Changing an antibody against a Bacteroidota response regulatory domain

Our target was a response regulatory domain-containing protein from Bacteroidota, or possibly one domain of it. The site was a largely hydrophobic strand flanked by helices bearing both nonpolar and charged side chains.

Here is the target sequence: METGTAQQRITLAFINDNSPILDLNCDNLVASGLEVLFRSENIEDGLSQLSALKELPKVCIIDLDFYNKNVLVQLQKLRTQYPTIKLIAHSDIDTEKTVKSLLEIGFAGYLLIGSDADDFRKAIEVATK

And here is the starting antibody Fv: VH: QVQLVQSGAEVKKPGSSVKVSCKASGYTSSLYAISWVRQAPGQGLEYLGIIIPILDKTNYNEKFKGRVTITADKSTSTAYMELSSLRSEDTAVYYCARHRFFFFFPSNEYFVWGQGTMVTVSS VL: DVVMTQSPLSLPVTLGQPASISCRSSQSLDDNGYSYFLYWFQQRPGQSPRRLIYENSKRFSGVPDRFSGSGSGTDFTLKISRVEAEDVGVYYCMQLTEFTLTFGQGTKLEIK

Predicted complex (target, then binder):
Amino acid sequence: METGTAQQRITLAFINDNSPILDLNCDNLVASGLEVLFRSENIEDGLSQLSALKELPKVCIIDLDFYNKNVLVQLQKLRTQYPTIKLIAHSDIDTEKTVKSLLEIGFAGYLLIGSDADDFRKAIEVATK
Amino acid sequence: QVQLVQSGAEVKKPGSSVKVSCKASGYTSSLYAISWVRQAPGQGLEYLGIIIPILDKTNYNEKFKGRVTITADKSTSTAYMELSSLRSEDTAVYYCARHRFFFFFPSNEYFVWGQGTMVTVSS
Amino acid sequence: DVVMTQSPLSLPVTLGQPASISCRSSQSLDDNGYSYFLYWFQQRPGQSPRRLIYENSKRFSGVPDRFSGSGSGTDFTLKISRVEAEDVGVYYCMQLTEFTLTFGQGTKLEIK
Repeated sequence: METGTAQQRITLAFINDNSPILDLNCDNLVASGLEVLFRSENIEDGLSQLSALKELPKVCIIDLDFYNKNVLVQLQKLRTQYPTIKLIAHSDIDTEKTVKSLLEIGFAGYLLIGSDADDFRKAIEVATK
Repeated sequence: QVQLVQSGAEVKKPGSSVKVSCKASGYTSSLYAISWVRQAPGQGLEYLGIIIPILDKTNYNEKFKGRVTITADKSTSTAYMELSSLRSEDTAVYYCARHRFFFFFPSNEYFVWGQGTMVTVSS
Repeated sequence: DVVMTQSPLSLPVTLGQPASISCRSSQSLDDNGYSYFLYWFQQRPGQSPRRLIYENSKRFSGVPDRFSGSGSGTDFTLKISRVEAEDVGVYYCMQLTEFTLTFGQGTKLEIK
């Protein structure tokens, strides 16, 4: 019954999305065939929106600025509650402590601030394979 | 601009060990790996292993596991490769290379080779 | 583990003519994004390897535009549109995976 028809689109969510530059990257990713299920302004809203979805996104891109004292706790909660979702960080912080924490949580990719839509697509592709 | 400077040539006896250093100078990021590669005379490039200093993570080519140890000293921006139980077939030029590790983007990251260190194993 | 196989291993070329070097992977690189971590290096006689191509098709700074990389799946190619005397040397493809570097055997380019 199955057909050799369409492959499922890679589905995304943007979490803690407080940067206008992500608007352009998001638009370019959608134009290239990826599907964005939601964009949330913070991790708590992201968790709430995930809990309401019938089908989870394949990838969550999470903008990290670490000004919130509970960021790592929220990220661990996200990892624990949604183990199938691939997590990609978008951040300008590359300190040893930060990178080690993200890898320990189980992030599958890291996008530096200034990445363009092509970099986002590459990171998503690597994370989902 | 990052440059890698390796320690000088060494002549060793079979059964001994050699430790080659690789020091980075210039502007550097913490988001890097150091790989070690060797080239026997007239032969191709052969991977030995890698260290990601920020993670204190190493991985070794199975052929060299048990004989190779790769370490890094972040305070001096220096990586080390030690090869033990040397044999004549370990005679080669040993290179370090500095590059970004796999999952970081953008991927147009700097890849830099050291100048090489000749290690000669003879009785 | 991915194995990278180059051909030809020896490539005599007339000055000014094109050259093409093949690198084949033991498994498809498209399905895992590993093609973004395919490199080409040049090693002139007596020198350290020199970077040429990253991300399969992008030239490092300072590399002449006569060098180009292409390919997908299991088949990747380095092309030199017009061989110059300074291009003599051995060319290597390399695949970077999560924690491993895998080199092809090298292709020795010579001027005939």

All structures and binding effects were computed with a model rather than measured. I'll mark the antibody's heavy and light chains H: and L:, numbering each sequentially, and leave target residues unprefixed.

At the start, the backbones of H:F103 and H:F105 in CDR-H3 hydrogen-bonded to the strand at Y110 and L112. On one side, CDR-H1 and CDR-H2 met D94, E96, V99 and L103. On the other, the light chain met K122 and E125.

As a result of the first trial's H:L31K+H:S107N+L:Y36Q+L:F37V, predicted affinity fell sharply. H:L31 had rested against D94 and V99, while L:Y36 had lain along K122 and hydrogen-bonded to E125. The variant could not be placed reliably, so I can only suspect that losing nonpolar surface on both flanks hurt.

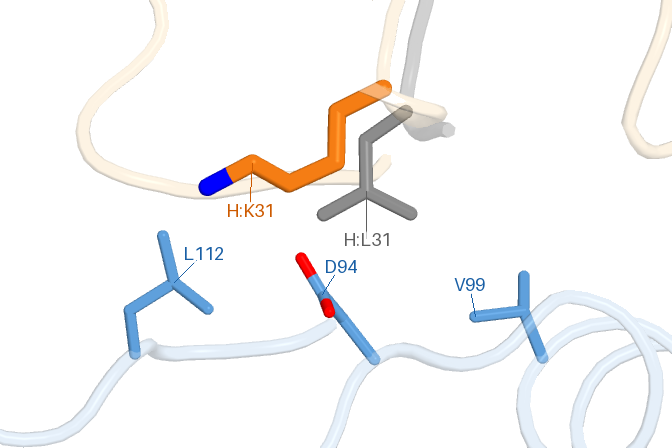
H:L31K is shown near D94, V99 and L112, with the old side chain gray, the new one orange and the target's residues blue. Throughout, dashed lines are the polar contacts of just the one model drawn; the description keeps to bonds found in a majority of the models.

Honestly, the L:D30V+L:N32E+L:G33W+L:E55W mutant looked like a step backward in the prediction. Neither L:V30 nor L:W33 found a steady contact. L:W55 leaned on K122 but gave up the glutamate's salt bridge, a plausible cost even though L:K58 gained a bridge to D118.

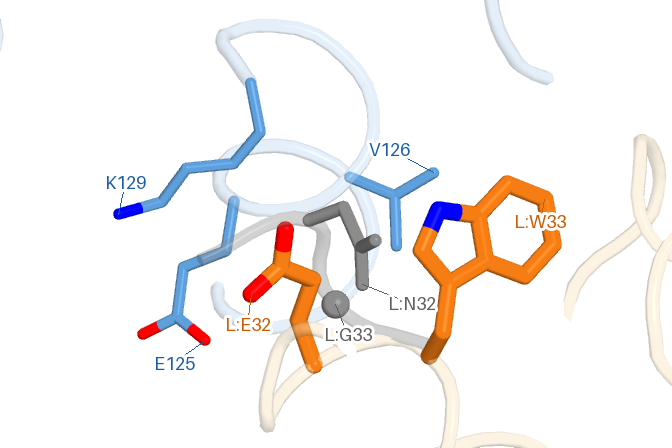
L:G33W and L:N32E appear with E125, V126 and K129.

After H:P106S+L:D30L+L:Y36L, the modelled affinity was lower. The proline had sat against L112, and leucine could not supply the tyrosine's hydrogen bond to E125. With no dependable structure, either loss remained only a possible cause.

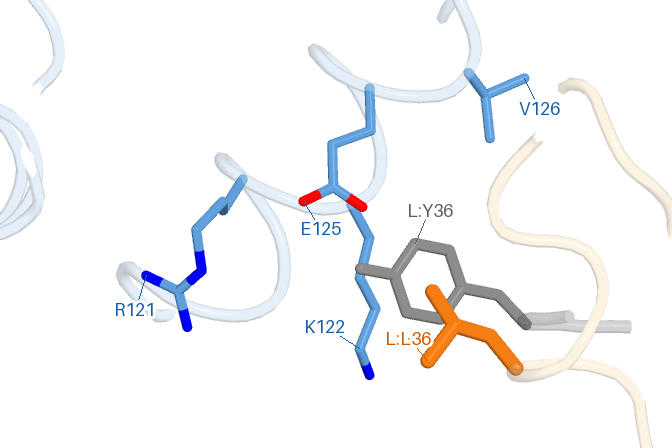
L:Y36L appears beside R121, K122, E125 and V126.

It would seem that H:F105L+H:P106R+L:G33E+L:K58D left predicted affinity much lower. H:F105 had covered K122, A123 and V126. A smaller leucine there, next to a bulky arginine, may have unsettled the loop, though the new contacts were uncertain.

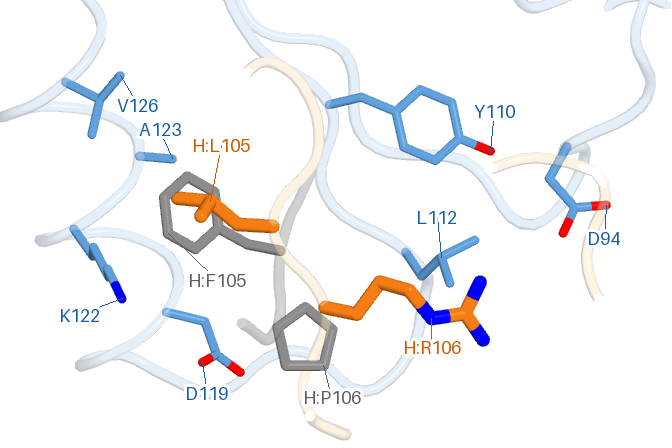
H:F105L and H:P106R are drawn with Y110, L112, K122, A123 and V126.

What happened to computed binding with H:F105V+H:S107D+L:D30S+L:Y36R was that it went far down. Two rings that had rested on K122 were gone, and an arginine could have repelled that lysine. Again, the model settled on no convincing arrangement.

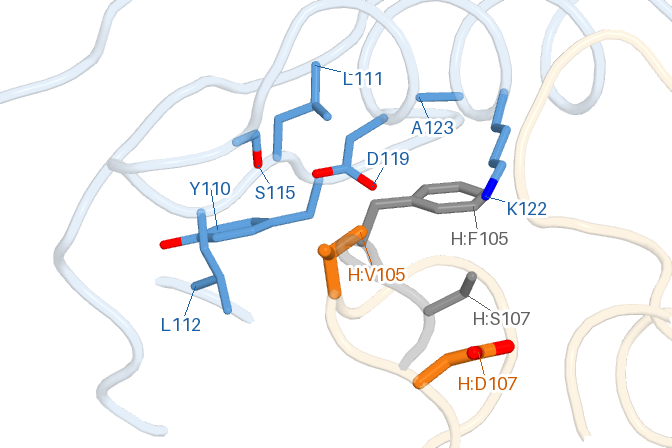
H:F105V and H:S107D are laid onto the earlier pose near L112, D119, K122 and A123.

Next came H:L31G+H:F104Y+H:S107T+L:N32P, whose predicted binding was about on par with the running best. H:Y104 kept V99 and Y110, reached L112 and hydrogen-bonded to D94, while L:P32 met E125 and K129. But H:G31 lost the leucine's packing, so gains and losses may have cancelled. The starting design stayed.

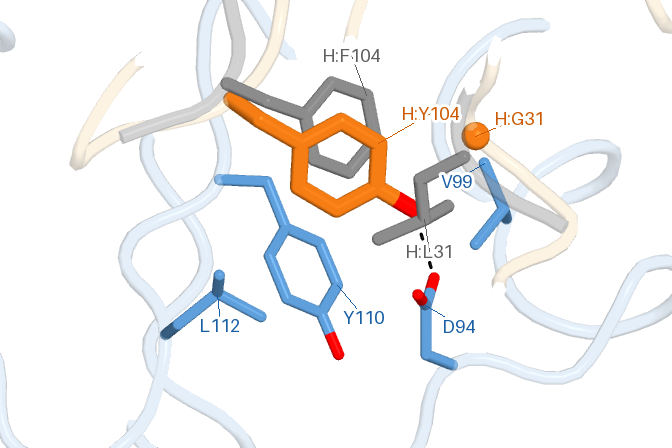
H:F104Y and H:L31G appear with D94, V99, Y110 and L112.

As a result of H:I54K+H:R100D+H:S107Y, expected affinity decreased greatly. H:I54 had lain against E96 and V99, whereas the other two positions had made little contact. Lysine may have suited V99 poorly, but there was no trustworthy pose to check.

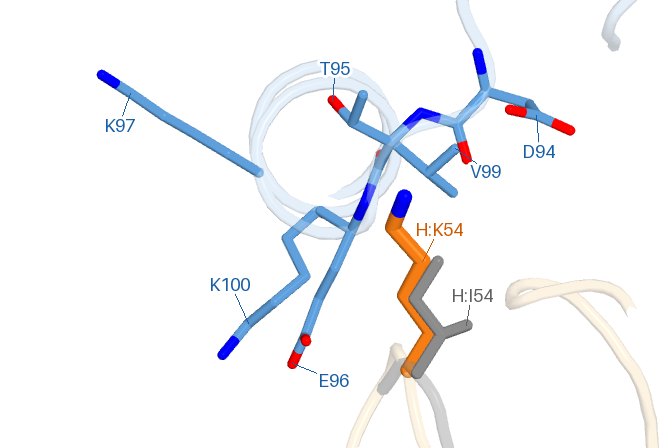
H:I54K is overlaid on the earlier pose beside E96, V99 and K100.

Honestly, H:P106G+L:D31Y+L:N32G+L:G33E looked like an improvement in the model. L:D31 had made no steady contact, but tyrosine spread across E125, V126 and K129. A ring suits valine and the carbon stems of charged residues, so it may have helped, though it was never tried alone. H:G106 only brushed L112, S115 and D119, and the other two new residues grazed E125. All four changes were carried forward.

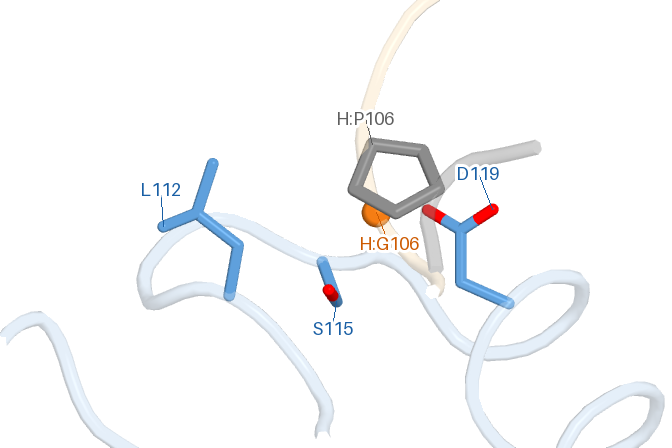
H:P106G appears near L112, S115 and D119.

After H:L31R+H:F102S+H:G106R, predicted affinity was far lower than that of the new running best. H:R31 turned packing on D94 into a salt bridge, both arginines lay against L112, and H:S102 lost a faint contact with V126. Those contacts did not explain so large a drop.

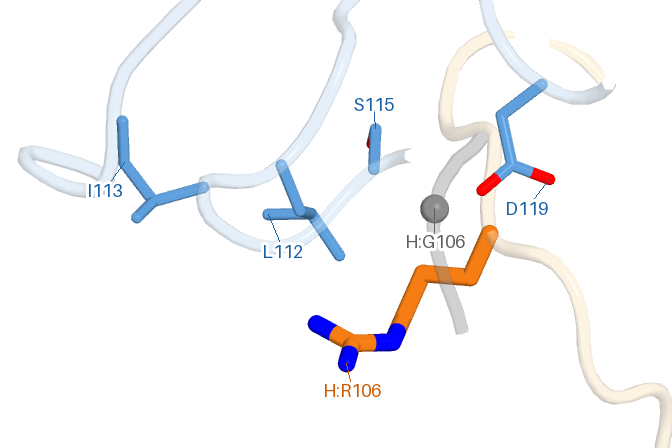
H:G106R is drawn with L112, I113, S115 and D119.

It would seem that H:L55Y+H:F103M+L:Y36W left computed affinity higher. H:Y55 still rested on L103. H:M103 kept L103, A108, G109 and the backbone bond to Y110, while shedding the ring's packing against F107 and Y110. L:W36 retained K122 and the hydrogen bond to E125. Perhaps flexible methionine fitted more comfortably, or the new rings covered their partners better; the contacts did not settle it. All three joined the running best.

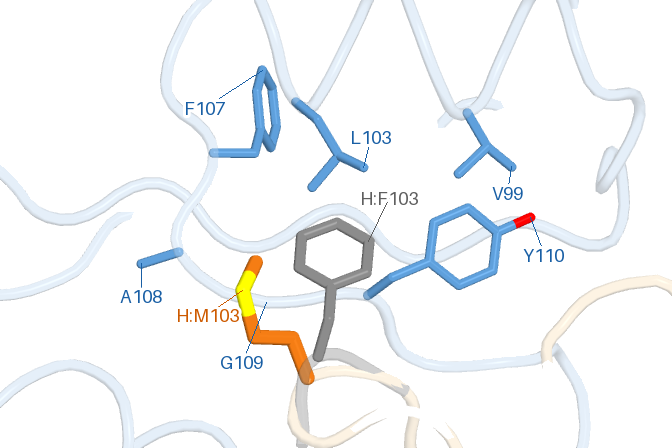
H:F103M appears among L103, F107, A108, G109 and Y110.

What happened to modelled binding with H:M103F+L:S35N+L:L101Y was that it dropped steeply. The restored phenylalanine regained F107 and Y110, and neither light-chain position touched the target steadily, before or after. So extra contacts were no guarantee of a better prediction, and the light-chain changes may have acted indirectly, through loop shape.

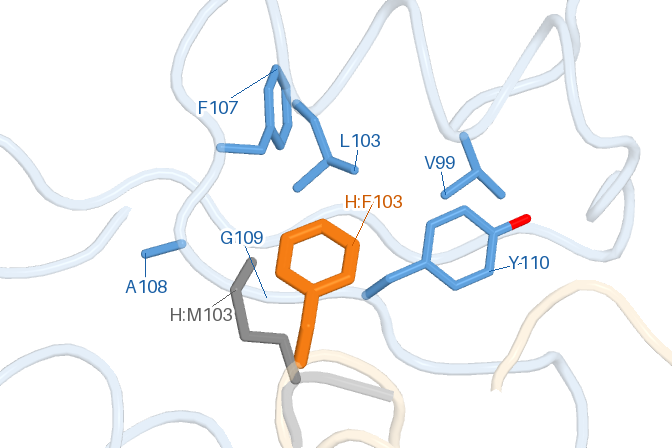
H:M103F is shown with L103, F107, A108 and Y110.

Then it was the turn of H:S29F+H:M103F+L:F37Y, whose predicted binding was much weaker than the running best's. H:F103 again touched more of the target, but H:F29 found no partner, and L:Y37 only skimmed V126, where phenylalanine had packed. H:S30 also shifted its hydrogen bond from D94 to E96. This second setback hinted that methionine mattered, without isolating it.

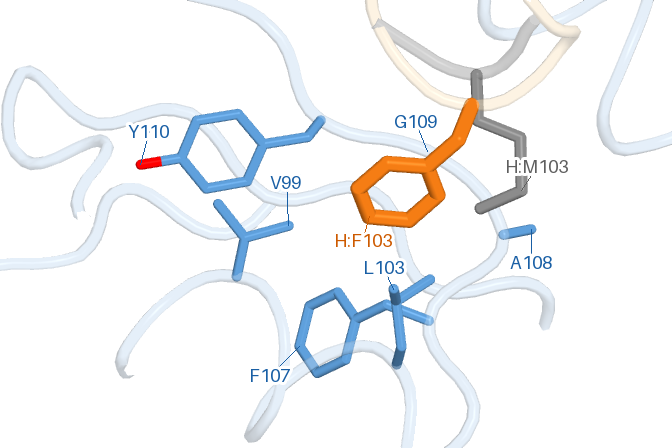
H:M103F is drawn beside V99, L103, F107 and Y110.

As a result of H:L31N+H:I54L+L:G32K+L:Y34S, computed affinity decreased sharply. By now H:L31 lay against V99, Y110 and L112, a patch probably ill suited to polar asparagine. Leucine also altered the shape that H:I54 had presented to E96 and V99. The new contacts could not be established.

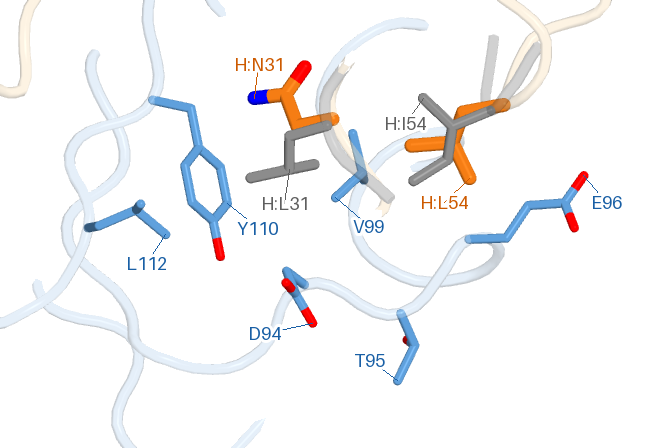
H:L31N and H:I54L are laid onto the earlier pose near E96, V99, Y110 and L112.

Honestly, H:G106H+L:G32N+L:Y34E looked like a big step backward in the prediction. All three original residues had only grazed the target, and no reliable pose emerged. The glycines may have allowed useful loop turns, and another glutamate near E125 could have been repelled.

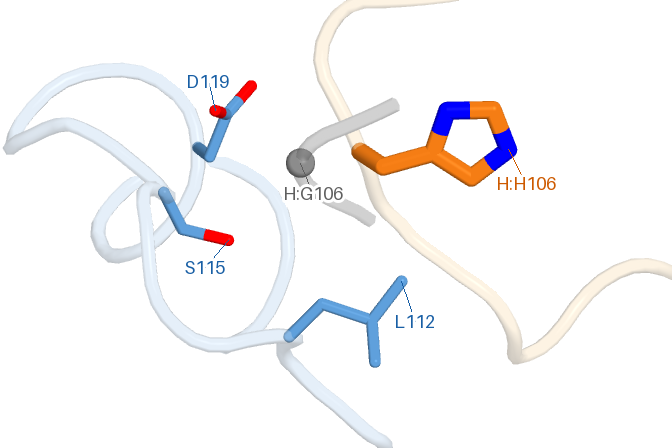
H:G106H appears beside L112, S115 and D119.

After H:S29F+H:I54V+H:Y55L, the expected affinity was lower. The shorter H:V54 kept E96 but lost V99, H:L55 still met L103, and H:F29 again made no steady contact. H:S30 lost its bond to D94. These losses may have outweighed a new salt bridge from H:D56 to K100.

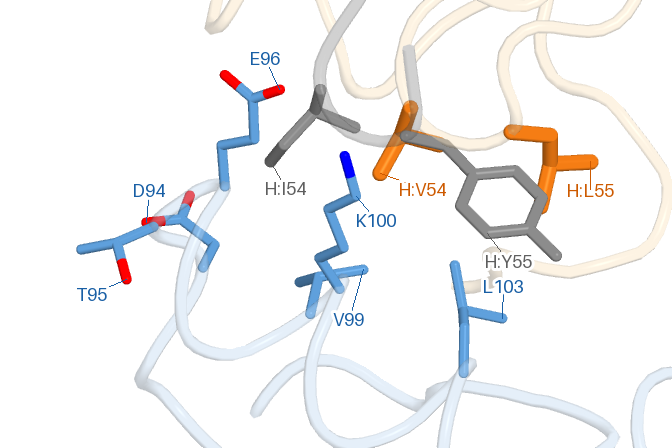
H:I54V and H:Y55L are shown with E96, V99, K100 and L103.

It would seem that H:G106A+L:D30S+L:Y31L+L:Y34I left predicted affinity far lower. The changes removed the ring spanning E125, V126 and K129, and replaced L:D30, which had a backbone hydrogen bond with K129. Alanine may also have restricted CDR-H3, but the variant's placement was too uncertain to tell.

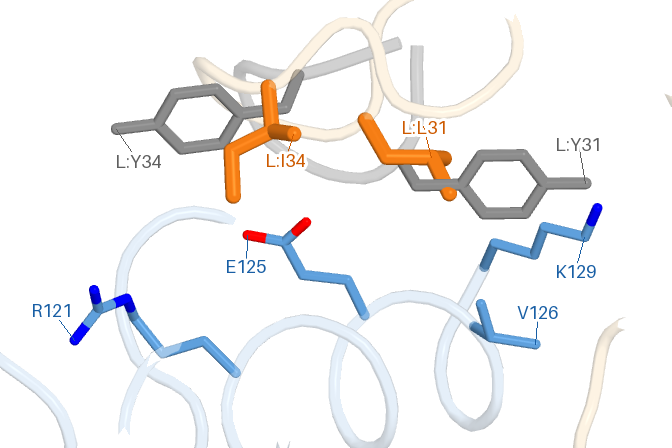
L:Y31L and L:Y34I appear with R121, E125, V126 and K129.

The best design overall therefore carried H:L55Y+H:F103M+H:P106G+L:D31Y+L:N32G+L:G33E+L:Y36W, from the eighth and tenth trials. It was predicted to bind far better than the start, with moderate confidence in its interface.

Here is its sequence: VH: QVQLVQSGAEVKKPGSSVKVSCKASGYTSSLYAISWVRQAPGQGLEYLGIIIPIYDKTNYNEKFKGRVTITADKSTSTAYMELSSLRSEDTAVYYCARHRFFMFFGSNEYFVWGQGTMVTVSS VL: DVVMTQSPLSLPVTLGQPASISCRSSQSLDYGEYSWFLYWFQQRPGQSPRRLIYENSKRFSGVPDRFSGSGSGTDFTLKISRVEAEDVGVYYCMQLTEFTLTFGQGTKLEIK

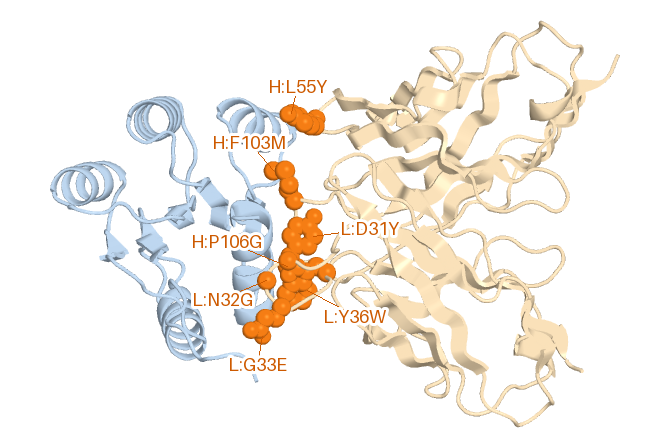
The final complex shows the target in pale blue and the antibody in pale orange, with side chains that differ from the start as orange spheres.

So what did this target want? The predictions favored a CDR-H3 bonded backbone to backbone with Y110 and L112, with methionine at H:103 against L103, a ring at H:104 on Y110, phenylalanine at H:105 across K122, A123 and V126, and glycine at H:106. On one flank, they favored hydrophobic H:L31 and H:I54 around V99, H:Y55 on L103, and H:K74 paired with E96. On the other, they favored aromatic residues at L:31, L:36 and L:37, a hydrogen bond from L:36 to E125, and acidic L:E55 opposite K122.

They disfavored variants that stripped the rings from H:105, L:31 or L:36, put charged or polar side chains at H:31 or H:54, replaced the glycine at H:106, or gave up the salt bridge to K122. Because changes always came in groups, each of these preferences is an inference.